How a small binder reads an exposed strand and its aromatic rim: a case study on an AMIN-like domain

The target is an AMIN-like domain-containing (lipo)protein from Micrococcaceae. The binder, a 65-residue minibinder, covers a surface built around the target strand M102, R103, V104 and F105. Beside it lie strand residues Y26, V28, Y30 and A121, and around the rim are loop residues R99, L100, P101, W124 and Y125. The surface is thus mostly greasy and aromatic, with two positive charges, R99 and R103.

Target sequence: MTNIRTGRHTCFDRMVLDLNGNPAGYSVKYVSELTGIGSGKEVSTTGGARLEILLKAGASPSYNPGATVKTLNYQTFRQQVWLGSFEGQTKVGMSTRARLPMRVFVLSGPDQGSRLVIDVAHYWY

Starting binder sequence: GLKIKRKDGKIEMTFDTPEEAERMWNLLLREFSKMPDVRALIIEIGNKVEVEVRPKTKKDKEEDQ

Every structure and every outcome described here is computed; nothing was measured in the laboratory.

The starting binder uses one helix and one strand. Strand residues I42, E44 and G46 form backbone hydrogen bonds with the target's M102 and V104, so the two chains pair as neighboring strands. I43 packs against M102, and I45 against Y26 and V104. From helix 1, E22 forms a salt bridge with R103, W25 sits over P101, M102, R103 and A121, and L29 reaches P101, W124 and Y125. Each variant below is compared with the reference, the best design so far.

The first variant carries L41W. In the binder's strand 3, L41 packs against the target's R99 and L100, and the edit replaces a compact greasy side chain with a large aromatic one. The variant is a much poorer predicted binder, and the starting design remains the reference. The model gives no trustworthy placement for W41; a likely reason is that the wider ring is poorly accommodated among these particular neighbors.

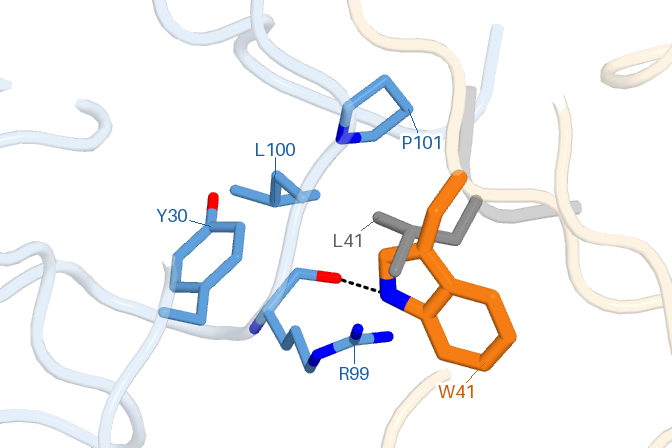
Close-up of L41W, with the old side chain in gray, the new one in orange and target residues Y30, R99, L100 and P101 in blue. The close-ups each come from a single predicted structure, whose polar contacts are dashed; some don't hold up in repeat predictions, and the text doesn't count them.

Next comes S33G, on helix 1, where the serine rests against the target's Y125. The edit removes the side chain altogether. Predicted binding is improved, and S33G is carried forward into the reference. G33 makes only marginal contact with W124 and Y125, so the gain does not come from added contact; perhaps a smaller residue simply suits the space beside these large rings.

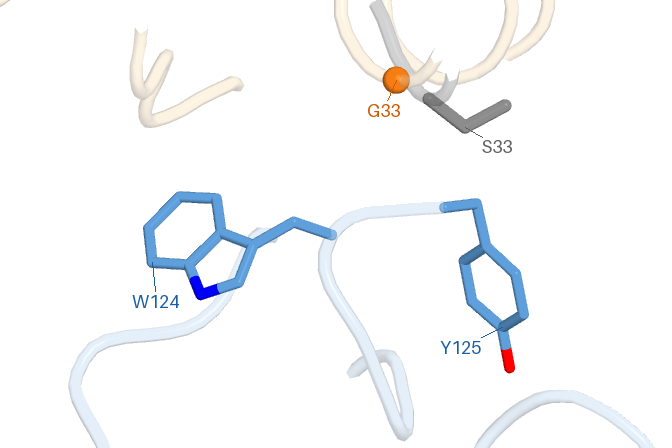
Close-up of S33G beside target residues W124 and Y125.

The variant E44K reverses a charge in the middle of strand 3. In the reference, E44 pairs through its backbone with M102 and V104, while its side chain packs on R103 and forms a salt bridge with it. Predicted binding is essentially unchanged, and the reference stays. K44 keeps the backbone bonds and the packing on R103 but loses the salt bridge, which suggests that this charge pair contributes little to the prediction.

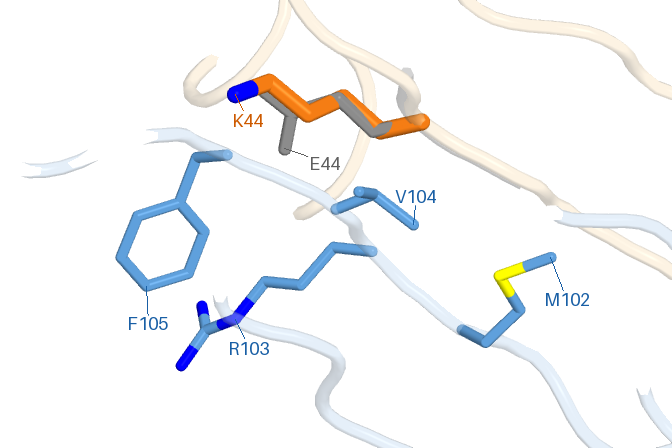
Close-up of E44K with target residues M102, R103, V104 and F105.

Four edits now arrive together: E22D+L29M+R39M+I42L. E22 holds a salt bridge with R103, L29 packs on P101, W124 and Y125, R39 lies against W124, and I42 bonds to M102 through its backbone. The combination is predicted to destabilize the complex, and it is set aside. None of the four new residues has a reliably modelled position, so the contacts cannot say which edit is responsible.

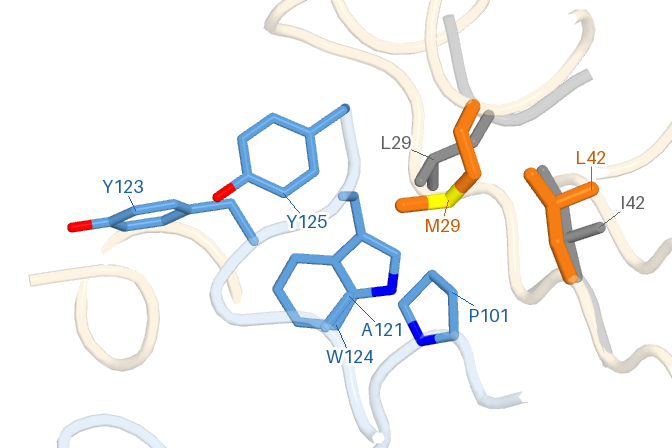
Close-up of L29M and I42L with target residues P101, A121, Y123, W124 and Y125.

I42N tests one of those positions alone, exchanging a greasy side chain for a polar one. I42's listed contact is its backbone hydrogen bond with M102. The variant is a poorer predicted binder, and the reference is kept. N42 retains that bond and even packs on P101, while L29 gains A121. Nearby, however, L41 loses W124 and I43 loses Y30, and the loss of this greasy packing may outweigh the gains.

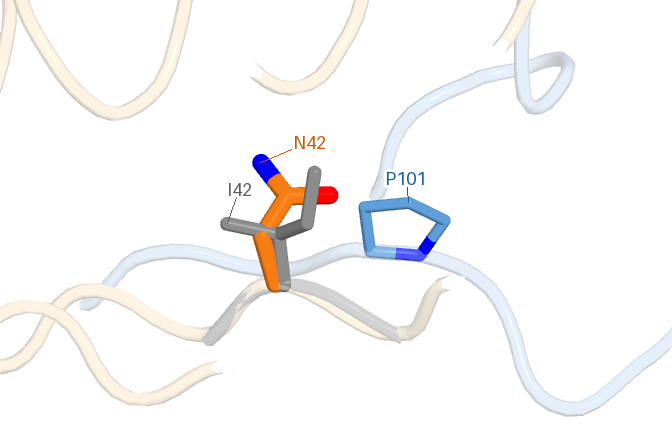
Close-up of I42N with target residue P101.

The next variant is W25G+R39S+L41Y+E44M. W25 packs on P101, M102 and R103, and its side chain hydrogen-bonds to the backbone of M102. R39 packs on W124; L41 covers R99, L100, P101 and W124; E44 has the backbone and R103 contacts already described. Predicted binding is greatly reduced, and the reference does not change. The new side chains cannot be placed with confidence. Losing the large ring at 25 could plausibly hurt, but the edits are not separated here.

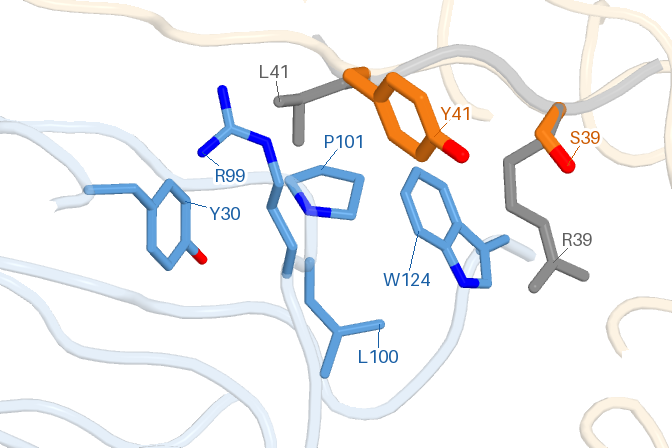
Close-up of L41Y and R39S, with the variant laid onto the reference's pose, and target residues Y30, R99, L100, P101 and W124.

I42Y returns to a single position, placing an aromatic ring where I42 pairs with M102 through its backbone. The variant is predicted to bind less well, so the isoleucine stays. The model is unsure where Y42 sits, and the contacts offer no firm explanation; the ring's bulk may be a burden here.

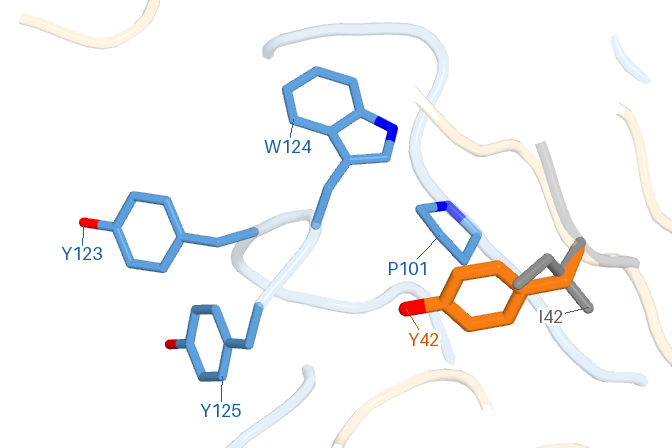
Close-up of I42Y with target residues P101, Y123, W124 and Y125.

Another group follows: E22R+I42L+G46T+E52P. E22 has its salt bridge with R103, I42 and G46 make backbone hydrogen bonds with M102 and V104 respectively, and E52, on strand 4, only grazes R99. The variant is a far poorer predicted binder and is not carried forward. No dependable contacts can be read for the new residues. One likely contributor is E22R, which sets a positive charge near the positive R103, though the group hides each edit's share.

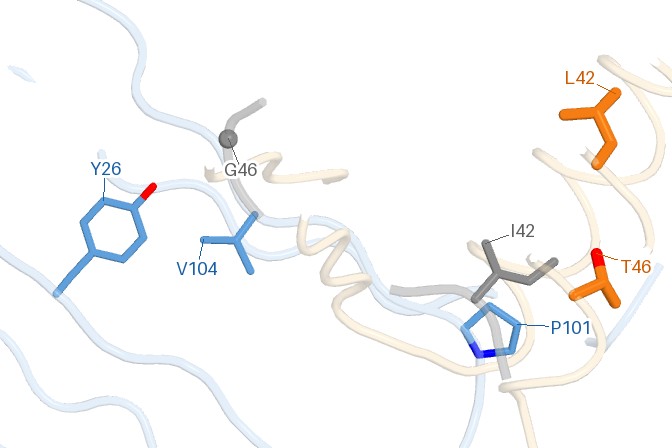
Close-up of G46T and I42L, with the variant laid onto the reference's pose, and target residues Y26, P101 and V104.

E52M isolates the strand 4 position, replacing an acid that lightly touches R99 with an uncharged, greasy side chain. The complex is predicted to be less stable, and E52 is retained. M52 has no lasting contact with the target, while L41 loses L100 and I43 loses Y30. A negative charge may suit the neighborhood of R99 even when contact is slight.

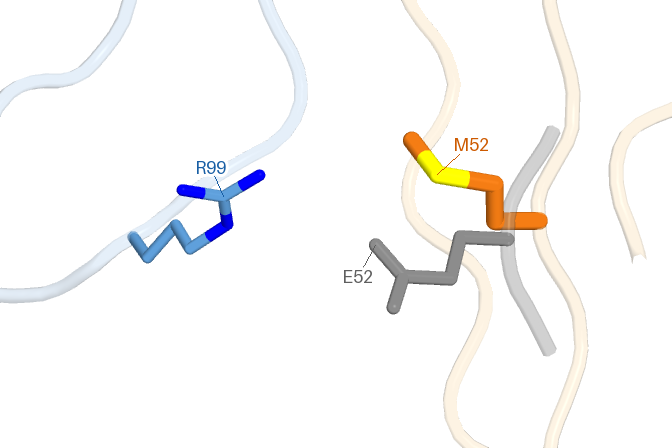
Close-up of E52M with target residue R99.

E22Q+I42M+I43E+E44Q alters the helix and three successive strand residues. E22 and E44 both form salt bridges with R103; I42 and E44 supply backbone bonds, and I43 packs on Y30 and M102. Predicted binding falls sharply, and the reference stands. The new contacts are too uncertain to use. Placing a charge at 43, against greasy Y30 and M102, is a plausible cost, but it is not isolated from the other three edits.

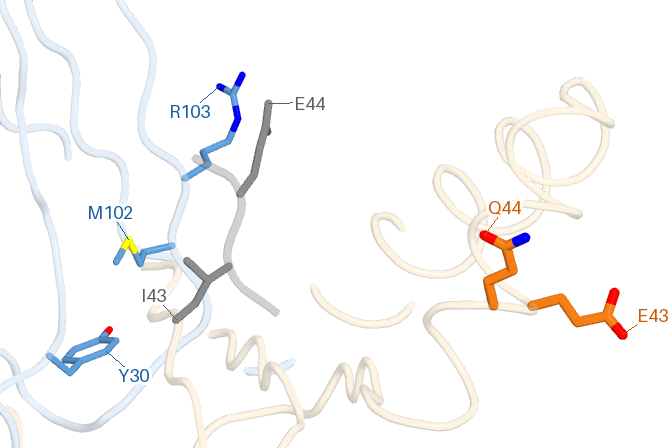
Close-up of E44Q and I43E, with the variant laid onto the reference's pose, and target residues Y30, M102 and R103.

E44M is now tried alone. It removes the negative charge that pairs with R103 and puts a flexible, greasy side chain in its place. The variant is a far better predicted binder, and M44 joins the reference. The backbone bonds to M102 and V104 persist, as does the packing on R103, and M44 also reaches F105. The likely reason is that a greasy side chain suits this part of the strand better than a charged one.

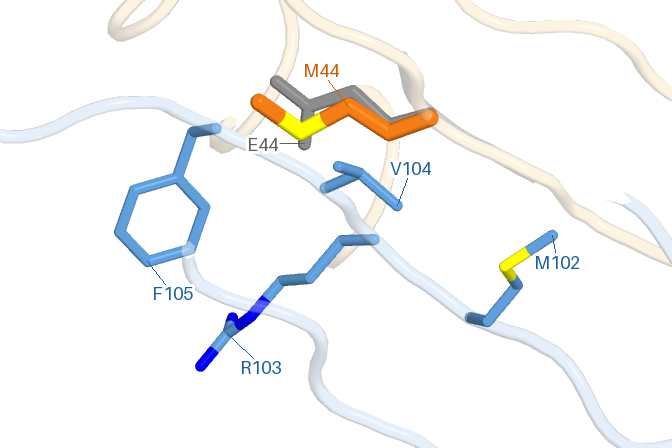
Close-up of E44M with target residues M102, R103, V104 and F105.

The variant E22D+W25Y+L41W+I42P builds on that design. E22 forms a salt bridge with R103; W25 packs on P101, M102 and R103, with a side-chain hydrogen bond to the backbone of M102; L41 packs on R99 and L100; I42 has its backbone bond to M102. Together the edits give a better predicted binder, and all four are carried forward. D22 keeps the salt bridge. Y25 keeps the packing but not its predecessor's hydrogen bond. W41 packs on R99, L100 and W124, and its side chain bonds to the backbone of R99. P42 keeps the bond to M102 and adds P101. E52 now forms a salt bridge with R99, while L29 loses Y125 and M44 loses F105. The wider reach of W41 may help, but the gain belongs to the group.

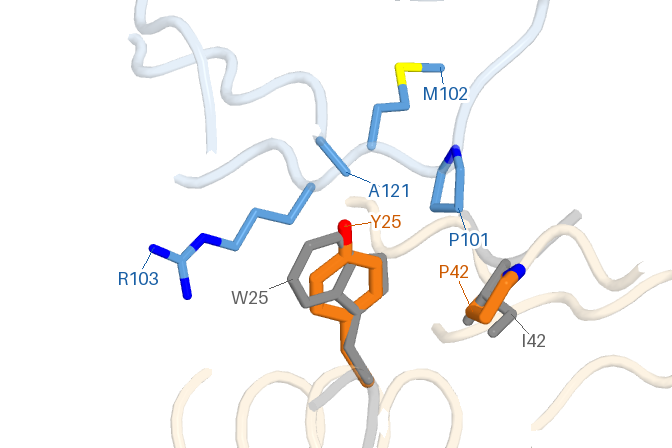
Close-up of W25Y and I42P with target residues P101, M102, R103 and A121.

E52L revisits strand 4, where E52 now holds its salt bridge with R99. The edit substitutes a greasy side chain for the acid. The variant is predicted to bind far less well, and the glutamate remains. L52 finds no stable partner on the target. Loss of the charge pair with R99 is the natural inference.

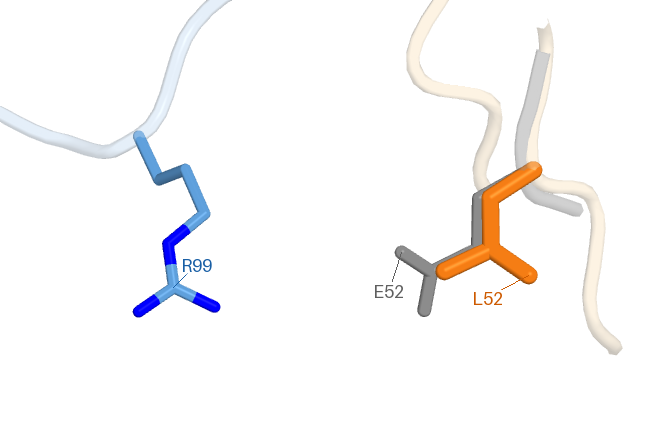
Close-up of E52L with target residue R99.

L29F enlarges a helix residue that packs on P101 in the reference. Predicted binding is about the same, so the leucine is kept. F29 touches P101, A121, W124 and Y125, a broader set of contacts that brings no predicted benefit; the contacts alone do not explain why.

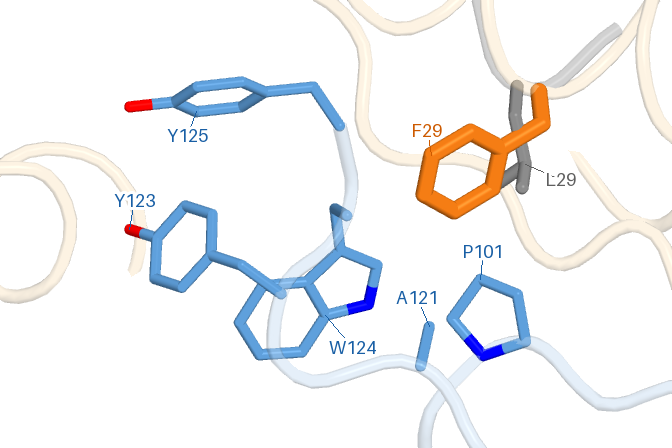
Close-up of L29F with target residues P101, A121, Y123, W124 and Y125.

In Y25H+R39H+I43Q+D64S, Y25 packs on P101, M102 and R103, R39 on W124, and I43 on M102, while D64, on helix 2, lies at the edge of W124. The variant is predicted to destabilize the complex severely, and it is dropped. Its new contacts cannot be assigned reliably. Polar Q43 is probably a poor match for M102, although the other edits may matter as much.

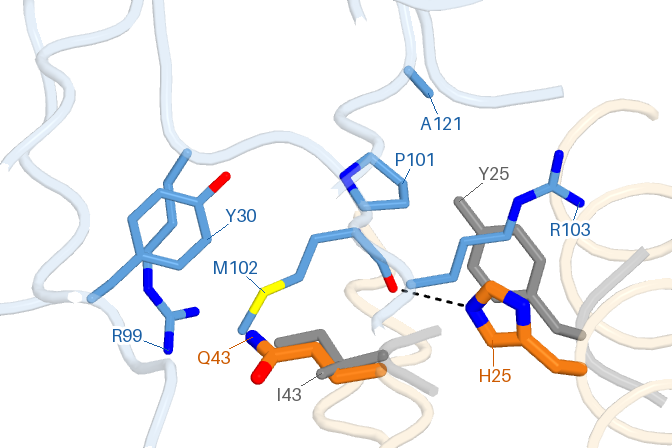
Close-up of Y25H and I43Q with target residues Y30, R99, P101, M102, R103 and A121.

M44Y puts an aromatic ring where M44 packs on R103 and pairs through its backbone with M102 and V104. The result is a much poorer predicted binder, and M44 stays. Y44 preserves all of those contacts and adds F105, so a longer contact list is no guarantee of a better prediction. The ring's greater bulk may be what this site tolerates badly.

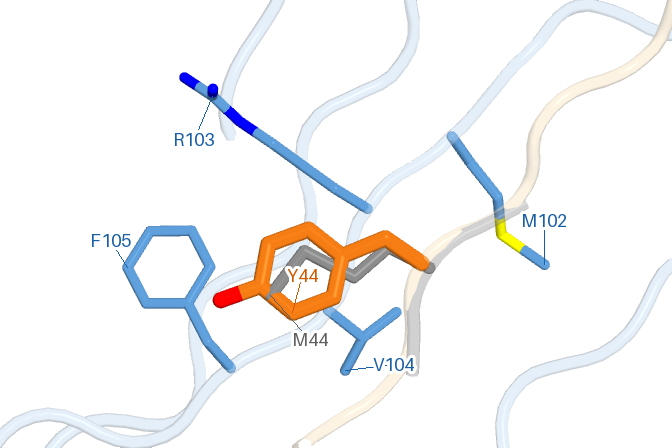
Close-up of M44Y with target residues M102, R103, V104 and F105.

P42E exchanges a rigid, greasy residue for a charged one. P42 packs on P101 and bonds to M102 through its backbone. Predicted binding does not change appreciably, and the proline is kept. E42 makes the same two contacts, which fits the near-equal result.

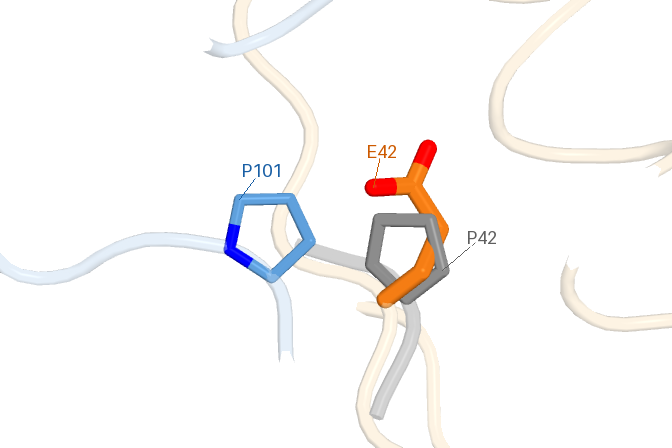
Close-up of P42E with target residue P101.

The last variant is L29I+R39K+E52Y+K56Y. L29 packs on P101, R39 on W124, and E52 forms its salt bridge with R99; K56, in a loop, has no consistent target contact. The variant is a far poorer predicted binder, and the reference is unchanged. I29 gains Y125, K39 stays on W124, and D64 packs on W124, but neither Y52 nor Y56 settles against the target. Loss of the E52 charge pair is a likely contributor, though not an isolated one.

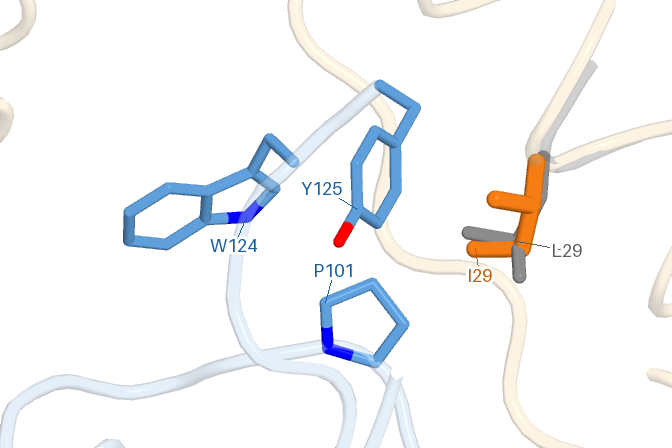
Close-up of L29I with target residues P101, W124 and Y125.

The overall best design is therefore the reference that carries E22D, W25Y, S33G, L41W, I42P and E44M. It is a far better predicted binder than the starting design, and its interface is modelled with confidence.

Final binder sequence: GLKIKRKDGKIEMTFDTPEEADRMYNLLLREFGKMPDVRAWPIMIGNKVEVEVRPKTKKDKEEDQ

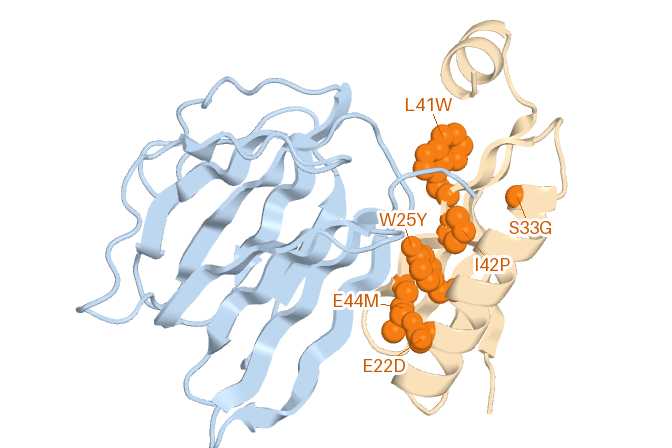
The whole final complex, with the target in pale blue, the binder in pale orange and the side chains that differ from the start shown as orange spheres.

What this target wants, as far as the predictions show, is a binder strand paired with M102 and V104 through the backbones of 42, 44 and 46. Position 44 carries the clearest lesson: the predictions favor a flexible, greasy methionine over glutamate, lysine does no better than glutamate, and tyrosine is strongly disfavored. At 52 they favor an acid near R99; methionine and leucine each lose ground alone. At 33, beside W124 and Y125, glycine is preferred to serine.

Other positions call for more caution. At 42, asparagine and tyrosine are each unfavorable in place of isoleucine, while proline succeeds within a group and glutamate then matches it, so no simple rule of polarity holds. Tryptophan at 41 fails alone in the starting design but belongs to the successful group, so its value appears to depend on its surroundings. An acid at 22 facing R103 and an aromatic ring at 25 over P101 and M102 are both present in the best design, but neither was tested alone. At 29, leucine and phenylalanine are predicted to serve equally well. Greasy I43 and the R39 contact with W124 are best left in place, since every group that changed them did worse, though none shows which edit was to blame. Above all, the predictions favor suitable size and charge at each position over a longer list of contacts.